Engineer: The target is endolytic peptidoglycan transglycosylase RlpA: MLKISLRGLLFSIFCASSSFVYAAEEGIASYYSDVFQGKKTASGSVYDRNKLTGAHKKIPFGTKVKITDLKNNKSVIVTITDRGPYSKKRIVDLSYAAAKEIDLIKAGISKVKLEIIE

The starting antibody Fv is: VH: EVQLQQSGPELVKPGASVKISCKASGYDITEGFMNWVKQSHGKNLEWIGLILPNKDLIRYNQKFKGKATLTVDKSSRTAYMELLSLTSEDSAVYYCARALDYRDGMDVWGAGTTVTVSS VL: DIQMTQTTSSLSASLGDRVTISCRASQDVSEFLHWYQQKPDGTVNLLIFYAKFLESGVPSRFSGSGSGTDYSLTISNLEQEDIATYFCQQSYNLPMTFGGGTKLEIK

Modelled complex:
């Protein structure tokens, strides 16, 4: 649905990282409970807490997104493999490994910025 | 409007079993977590367990393993809880309650089903 | 199991008052903490989820706060319809657990 080329620059600004930011969403992130370990996701893949994956309501499976915690500015890139969360405030659920990379495990929930990168 | 309609009160003898129903309307029962909660003496709430039919996921509070069995009949959009080997300690009000995700708040509750176990 | 403690079991207040109900978890629940109102007729409504977010349709005089192990529900400008028992509940770990409830009465 959001088909924005990584090579398209919306602001005509060249970043040192060579990343292009063109679709952003803000909301609450959380992470999968271990009760889901080994269960099939909506994409048909099996949830593995050690992989860098995420769930989103609409972003196509296989899409890479950057999740930045707005409290600590840490970020992680995940592959969308699952649908949901259908929660009222959450926009993304991260795998355990992804959540650990941005210190989300202890926090449980945090406000994040989600950016599609591929 | 999302609603959960529970079956009516039950008066049962010790040793019997009872099956409580919870019919969902206004949403697809297979896409949410159905929780069951016991309220004793009009006070204490205890989580019994949850079921997510689409993933064949059922989890019980250890205290209720062997006591409660949770099922869903998808065609009738009805969740069930069966209580086995009833004793006076099972006399309570039992609620079904939906959450969109198991870590969410339970945003829709049934009206409760009173179970009275008398000798 | 995570034990949820509401040390005040009963609270009496006047219309228009500001009341605060406390909830303490036996371990960090990371704001996976929800508040429910149970009316005298047994009707249960979600008020606050994730410690501080108002459920749709809940009056703004209700607010939630806290983190870690200590959480609070505040009701400002108390109204007659607020007569109820209030429960906290954690969803951080299974089994989910509830506080013992705080019964609010109006003088």
């Amino acid at each position: 649905m959001l088909k924005i080329s990584l090579r398209g620059l919306l602001f005509s600004i060249f970043c040192a990282s060579s990343s292009f930011v063109y679709a952003a969403e803000e909301g609450i992130a959380s992470y999968y409970s271990d009760v889901f370990q080994g269960k099939k996701t909506a994409s048909g893949s099996v949830y593995d807490r050690n992989k860098l994956t995420g769930a989103h309501k609409k972003i196509p499976f296989g899409t890479k997104v950057k999740i930045t915690d707005l409290k600590n500015n840490k970020s992680v890139i995940v592959t969308i493999t699952d649908r949901g969360p259908y929660s009222k405030k959450r926009i993304v659920d991260l795998s355990y490994a992804a959540a650990k990379e941005i210190d989300l495990i202890k926090a449980g929930i945090s406000k994040v910025k989600l950016e599609i990168i591929e | 409007e999302v609603q959960l309609q529970q079956s009516g009160p039950e008066l049962v003898k010790p040793g019997a079993s009872v099956k409580i129903s919870c019919k969902a309307s206004g949403y697809d029962i297979t896409e949410g977590f159905m929780n069951w909660v016991k309220q004793s003496h009009g006070k204490n709430l205890e989580w019994i367990g949850l079921i997510l039919p689409n993933k064949d996921l059922i989890r019980y509070n250890q205290k209720f393993k062997g006591k409660a069995t949770l099922t869903v009949d998808k065609s009738s959009r009805t969740a069930y809880m069966e209580l086995l080997s009833l004793t006076s300690e099972d006399s309570a009000v039992y609620y079904c309650a939906r959450a969109l995700d198991y870590r969410d708040g339970m945003d829709v509750w049934g009206a409760g089903t009173t179970v009275t176990v008398s000798s | 199991d995570i034990q949820m403690t509401q040390t005040t079991s009963s609270l009496s207040a006047s219309l228009g008052d500001r009341v605060t109900i406390s909830c303490r978890a036996s371990q960090d629940v990371s704001e996976f903490l929800h508040w429910y109102q149970q009316k005298p007729d047994g009707t249960v409504n979600l008020l606050i989820f994730y410690a501080k977010f108002l459920e749709s349709g809940v009056p703004s005089r209700f607010s939630g706060s806290g983190s870690g192990t200590d959480y609070s529900l505040t009701i400002s400008n108390l109204e007659q319809e607020d007569i109820a028992t209030y429960f906290c509940q954690q969803s951080y770990n299974l089994p989910m657990t509830f506080g013992g409830g705080t019964k609010l009465e109006i003088k």

Analyst: The structures and binding effects are all predictions, not measurements, and may be mistaken.

Engineer: Numbering runs sequentially along each chain, with H: for heavy, L: for light and no prefix for the target. The first round is H:D104L in CDR-H3, where aspartate hydrogen-bonds to S87 and forms a salt bridge with R90. What happens?

Analyst: Predicted affinity decreases sharply, so the starting design remains the template. No reliable pose emerges, but leucine can make neither polar interaction, which probably explains the loss.

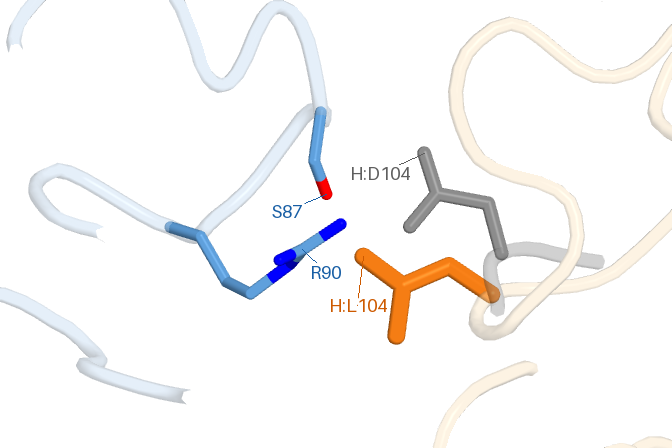
H:D104L is overlaid on the earlier pose near S87 and R90, with the old side chain gray, the new one orange and target residues blue. These views use one predicted model apiece and draw its polar contacts as dashes; the discussion ignores those that don't recur across predictions.

Engineer: In CDR-L2, L:E55 forms a salt bridge with K88. What about L:E55Q?

Analyst: It is predicted to bind more weakly, and its placement is uncertain. Glutamine is similar in size, so the charge likely matters.

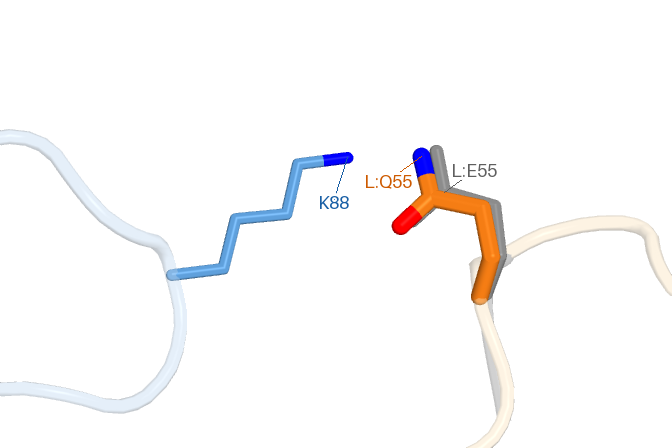
L:E55Q is shown with K88.

Engineer: H:K55V replaces a CDR-H2 lysine that hydrogen-bonds to the K40 backbone. How does it fare?

Analyst: The replacement is predicted to be deleterious. Its contacts cannot be trusted, though valine's short, nonpolar side chain presumably forfeits that bond.

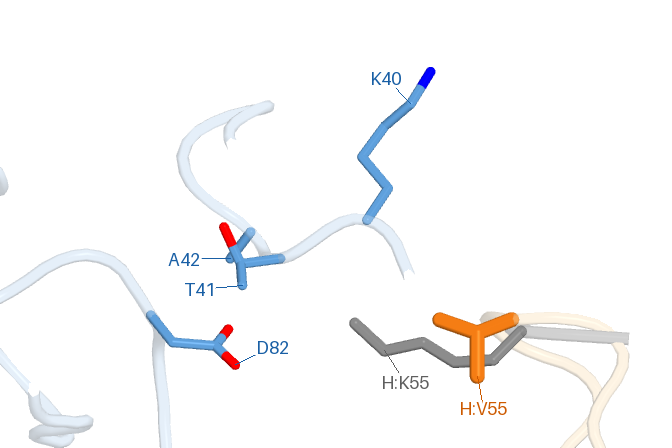
H:K55V appears with K40, T41, A42 and D82.

Engineer: And L:S30V, where the CDR-L1 serine hydrogen-bonds to the K106 backbone?

Analyst: It is predicted to bind worse. There is no dependable structure to inspect, but the missing hydroxyl is a plausible cause.

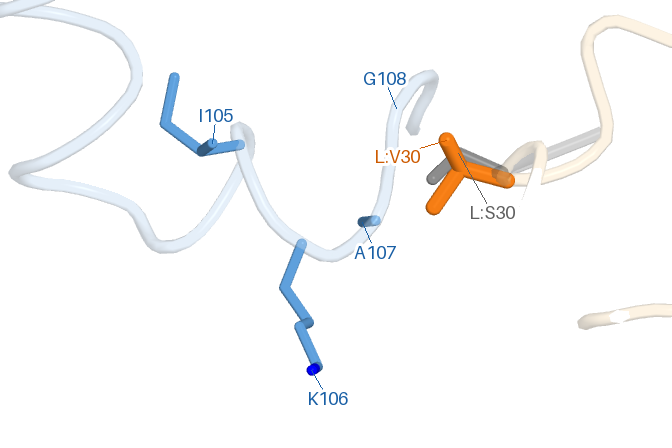
L:S30V is drawn with I105, K106, A107 and G108.

Engineer: H:L52 in CDR-H2 has no consistent target contact. What does H:L52F do?

Analyst: Predicted affinity increases greatly, and this becomes the template. The phenylalanine makes no stable contact here either, but H:K55 now rests against F36. The ring may help by arranging its neighbors.

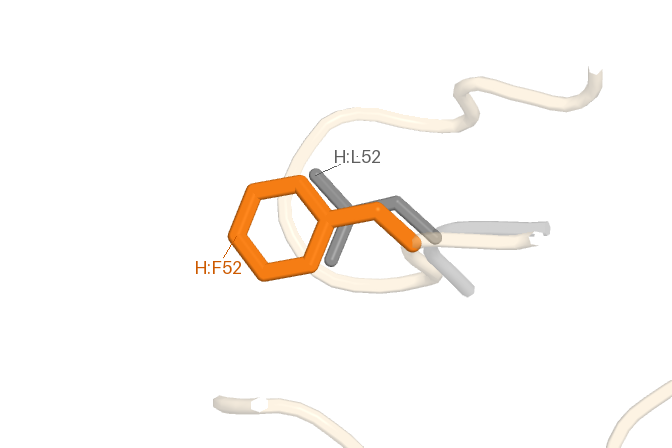
H:L52F is shown with no target residue near enough to draw.

Engineer: On that template, H:D107E lengthens a CDR-H3 side chain that pairs with K88. The result?

Analyst: Predicted affinity decreases. Glutamate loses the salt bridge and H:L100 leaves K88, despite new packing elsewhere. This site seems to need the right reach as well as charge.

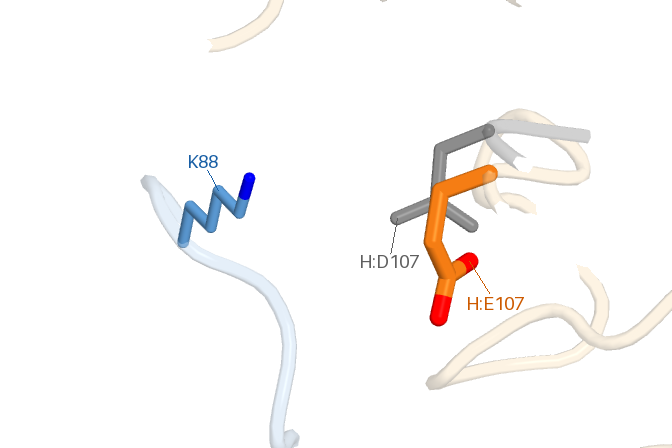
H:D107E appears with K88.

Engineer: What about L:D28F in CDR-L1, where aspartate forms a salt bridge with K106?

Analyst: It is predicted to be neutral and is not kept. The ring lies against K106, while H:R103 and L:Y92 gain hydrogen bonds to Y31, perhaps offsetting the lost charge pair.

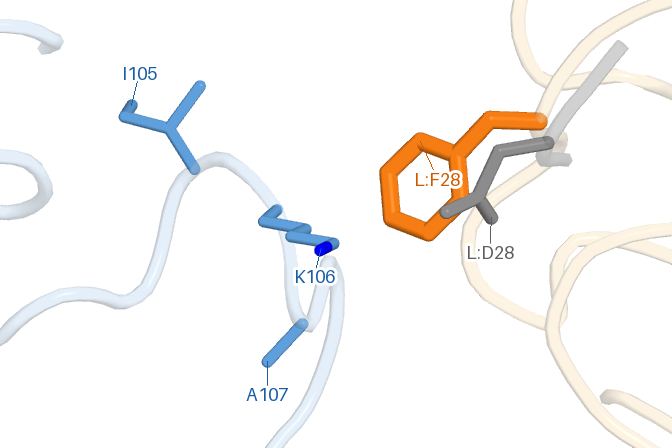
L:D28F is shown with I105, K106 and A107.

Engineer: H:R59 in CDR-H2 only grazes V35. How does H:R59H compare?

Analyst: It is predicted to bind worse. Histidine also grazes V35, so the cost may lie in CDR-H3. There H:Y102 gains a hydrogen bond to S33 but loses its V35 packing and R90 bond, and H:D101 loses its bond to Y86.

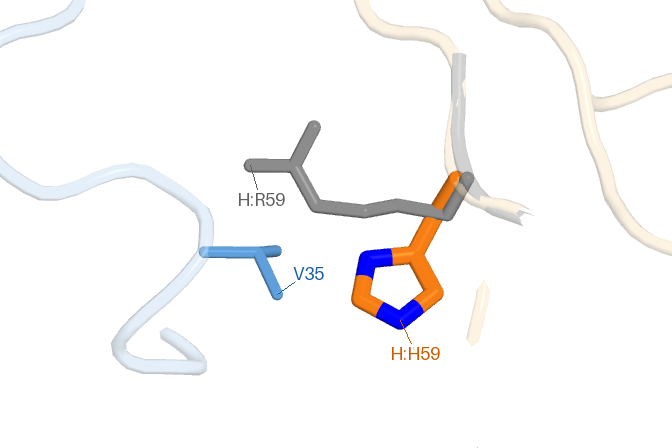
H:R59H is drawn with V35.

Engineer: L:F32 in CDR-L1 covers G108 and I109. What follows from L:F32V?

Analyst: A large decrease in predicted affinity. Valine keeps I109 but misses G108, and L:Y50 loses its hydrogen bond to S87. Contacts gained by the heavy chain apparently cannot replace the broad ring.

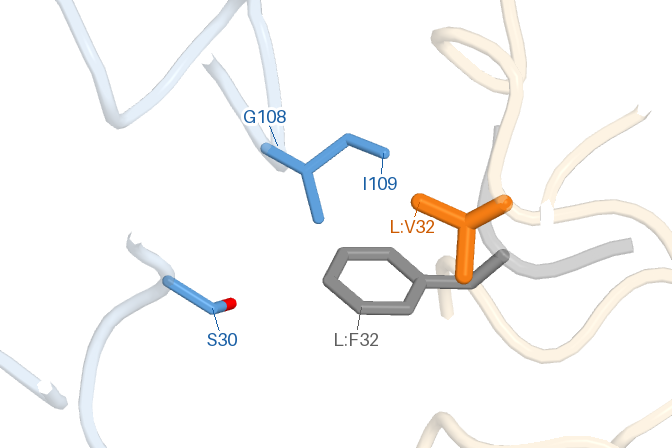
L:F32V appears with the target's S30, G108 and I109.

Engineer: And L:L94T, at a CDR-L3 leucine that just brushes V35?

Analyst: Predicted affinity is essentially unchanged, so the template stays. Threonine has no persistent contact, suggesting that the original one contributes little.

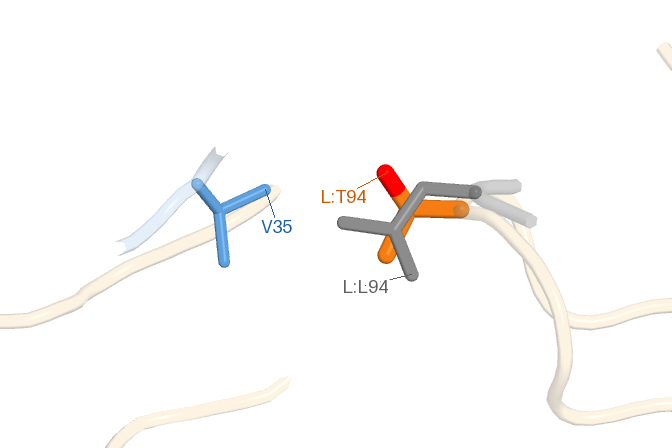
L:L94T is shown with V35.

Engineer: H:F33L replaces a CDR-H1 ring that sits against F36. What happens?

Analyst: It is predicted to be beneficial and joins the template. Leucine has no lasting target contact. H:R103 gains packing with S33, but H:D101 loses its R90 salt bridge and H:R59 approaches the like-charged K39. These contacts do not readily explain the gain.

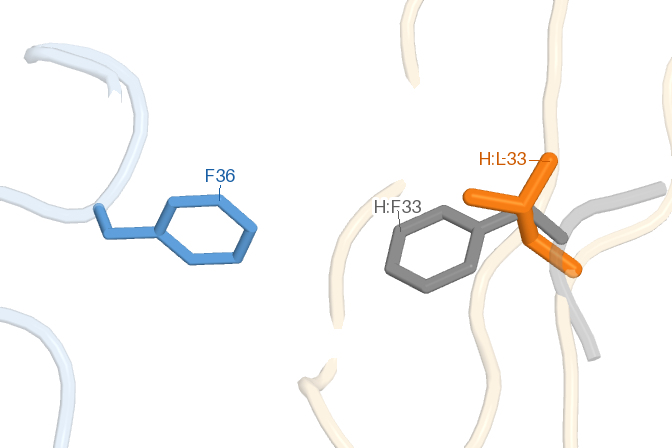
H:F33L is drawn with F36.

Engineer: In CDR-H3, H:R103 now touches S33 and hydrogen-bonds to the Y31 backbone. What about H:R103Y?

Analyst: This variant is predicted to bind more tightly and is carried forward. Tyrosine gives up the Y31 bond but keeps S33, and H:L57 gains contact with V35. A rigid ring may fit this surface better than flexible arginine.

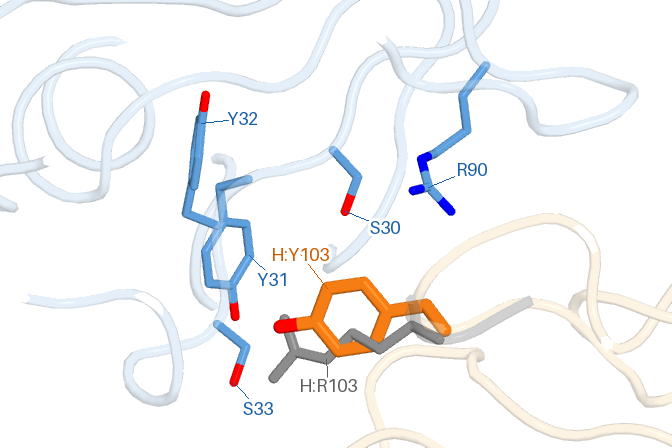
H:R103Y appears with the target's S30, Y31, Y32, S33 and R90.

Engineer: With that tyrosine against S33, what does H:Y103H do?

Analyst: Predicted affinity decreases steeply, so tyrosine stays. Histidine only skims the target's S30, Y31, S33 and R90. It is probably too short to pack as tyrosine or arginine does.

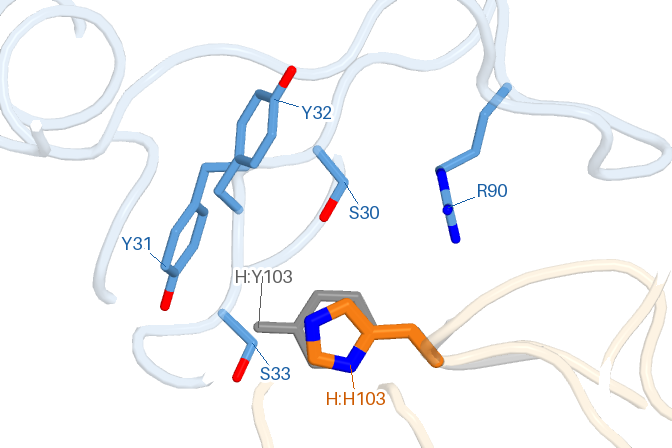
H:Y103H is shown with the target's S30, Y31, Y32, S33 and R90.

Engineer: H:L57 in CDR-H2 nestles against V35 and F36. How does H:L57F fare?

Analyst: It is predicted to bind more weakly. Phenylalanine retains both partners, but H:K55 loses F36 and the H:D56 backbone loses its hydrogen bond to K39. The extra bulk may displace the loop.

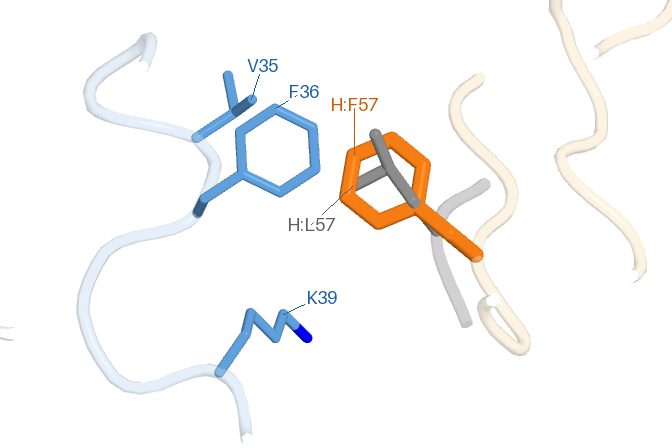
H:L57F is drawn with V35, F36 and K39.

Engineer: H:Y102 in CDR-H3 contacts S33, V35 and F36, and its backbone hydrogen-bonds to R90. What about H:Y102P?

Analyst: That is predicted to be strongly deleterious. Proline keeps only F36, while H:L100 loses K88 and H:D101 loses P85 and Y86. Besides removing the aromatic surface, proline likely distorts the loop.

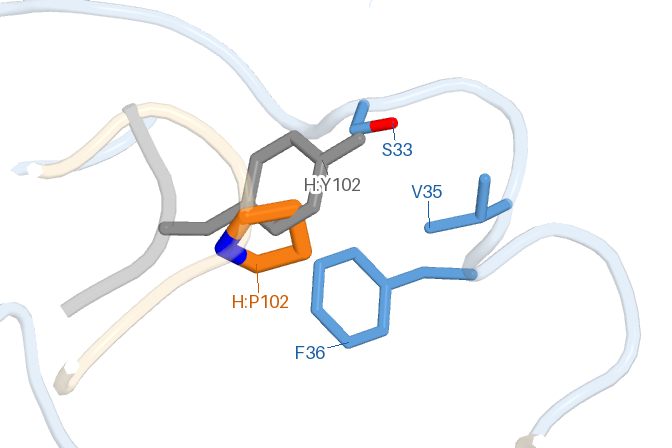
H:Y102P appears with S33, V35 and F36.

Engineer: L:E31 in CDR-L1 makes marginal contact with I109. What does L:E31N do?

Analyst: It is predicted to bind better and becomes the template. Asparagine hydrogen-bonds to the A107 backbone, and L:F53 gains packing with I28. Unlike glutamate, the amide can donate a hydrogen bond, which may suit this exposed backbone.

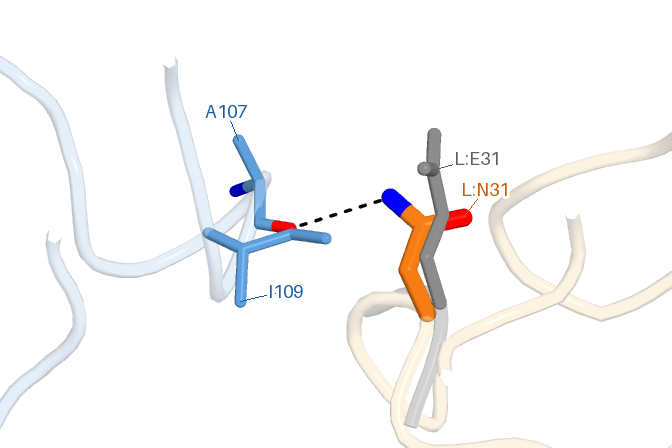
L:E31N is shown with A107 and I109.

Engineer: Which design is best overall?

Analyst: H:F33L+H:L52F+H:R103Y+L:E31N, which is predicted to bind far better than the start and has a confidently modelled interface. Its sequence is: VH: EVQLQQSGPELVKPGASVKISCKASGYDITEGLMNWVKQSHGKNLEWIGLIFPNKDLIRYNQKFKGKATLTVDKSSRTAYMELLSLTSEDSAVYYCARALDYYDGMDVWGAGTTVTVSS VL: DIQMTQTTSSLSASLGDRVTISCRASQDVSNFLHWYQQKPDGTVNLLIFYAKFLESGVPSRFSGSGSGTDYSLTISNLEQEDIATYFCQQSYNLPMTFGGGTKLEIK

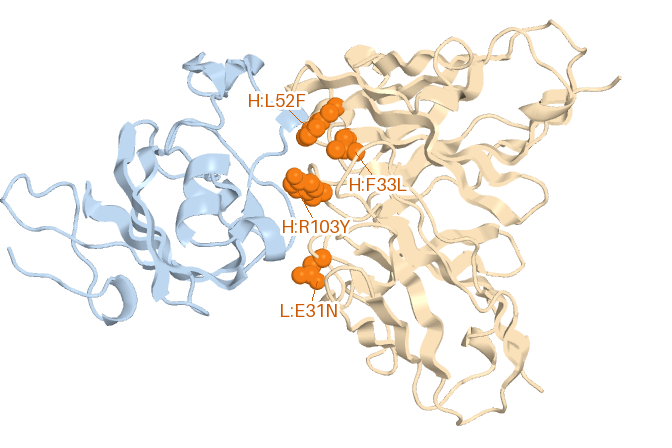
The final complex shows the target in pale blue and the binder in pale orange, with side chains that differ from the start as orange spheres.

Engineer: What does this target want from a binder?

Analyst: The predictions favor acidic side chains facing its basic loop: H:D104 at S87 and R90, and H:D107 and L:E55 at K88. Around S33, V35 and F36, they favor tyrosines at H:102 and H:103, leucine at H:57 and phenylalanine at H:52, which does touch F36 in the final model. Nearby, H:33 does better as leucine, and H:55 as lysine, which ends up against F36 and paired with D82. Along I105 to I109, the small polar L:S30 and L:N31 bond to the backbone while L:F32 supplies a flat ring.

The predictions argue against neutralizing H:D104 or L:E55, lengthening H:D107, shrinking the rings at L:32 or H:103, and enlarging H:L57. They also disfavor proline at H:102, histidine at H:59 and valine at H:55 or L:30.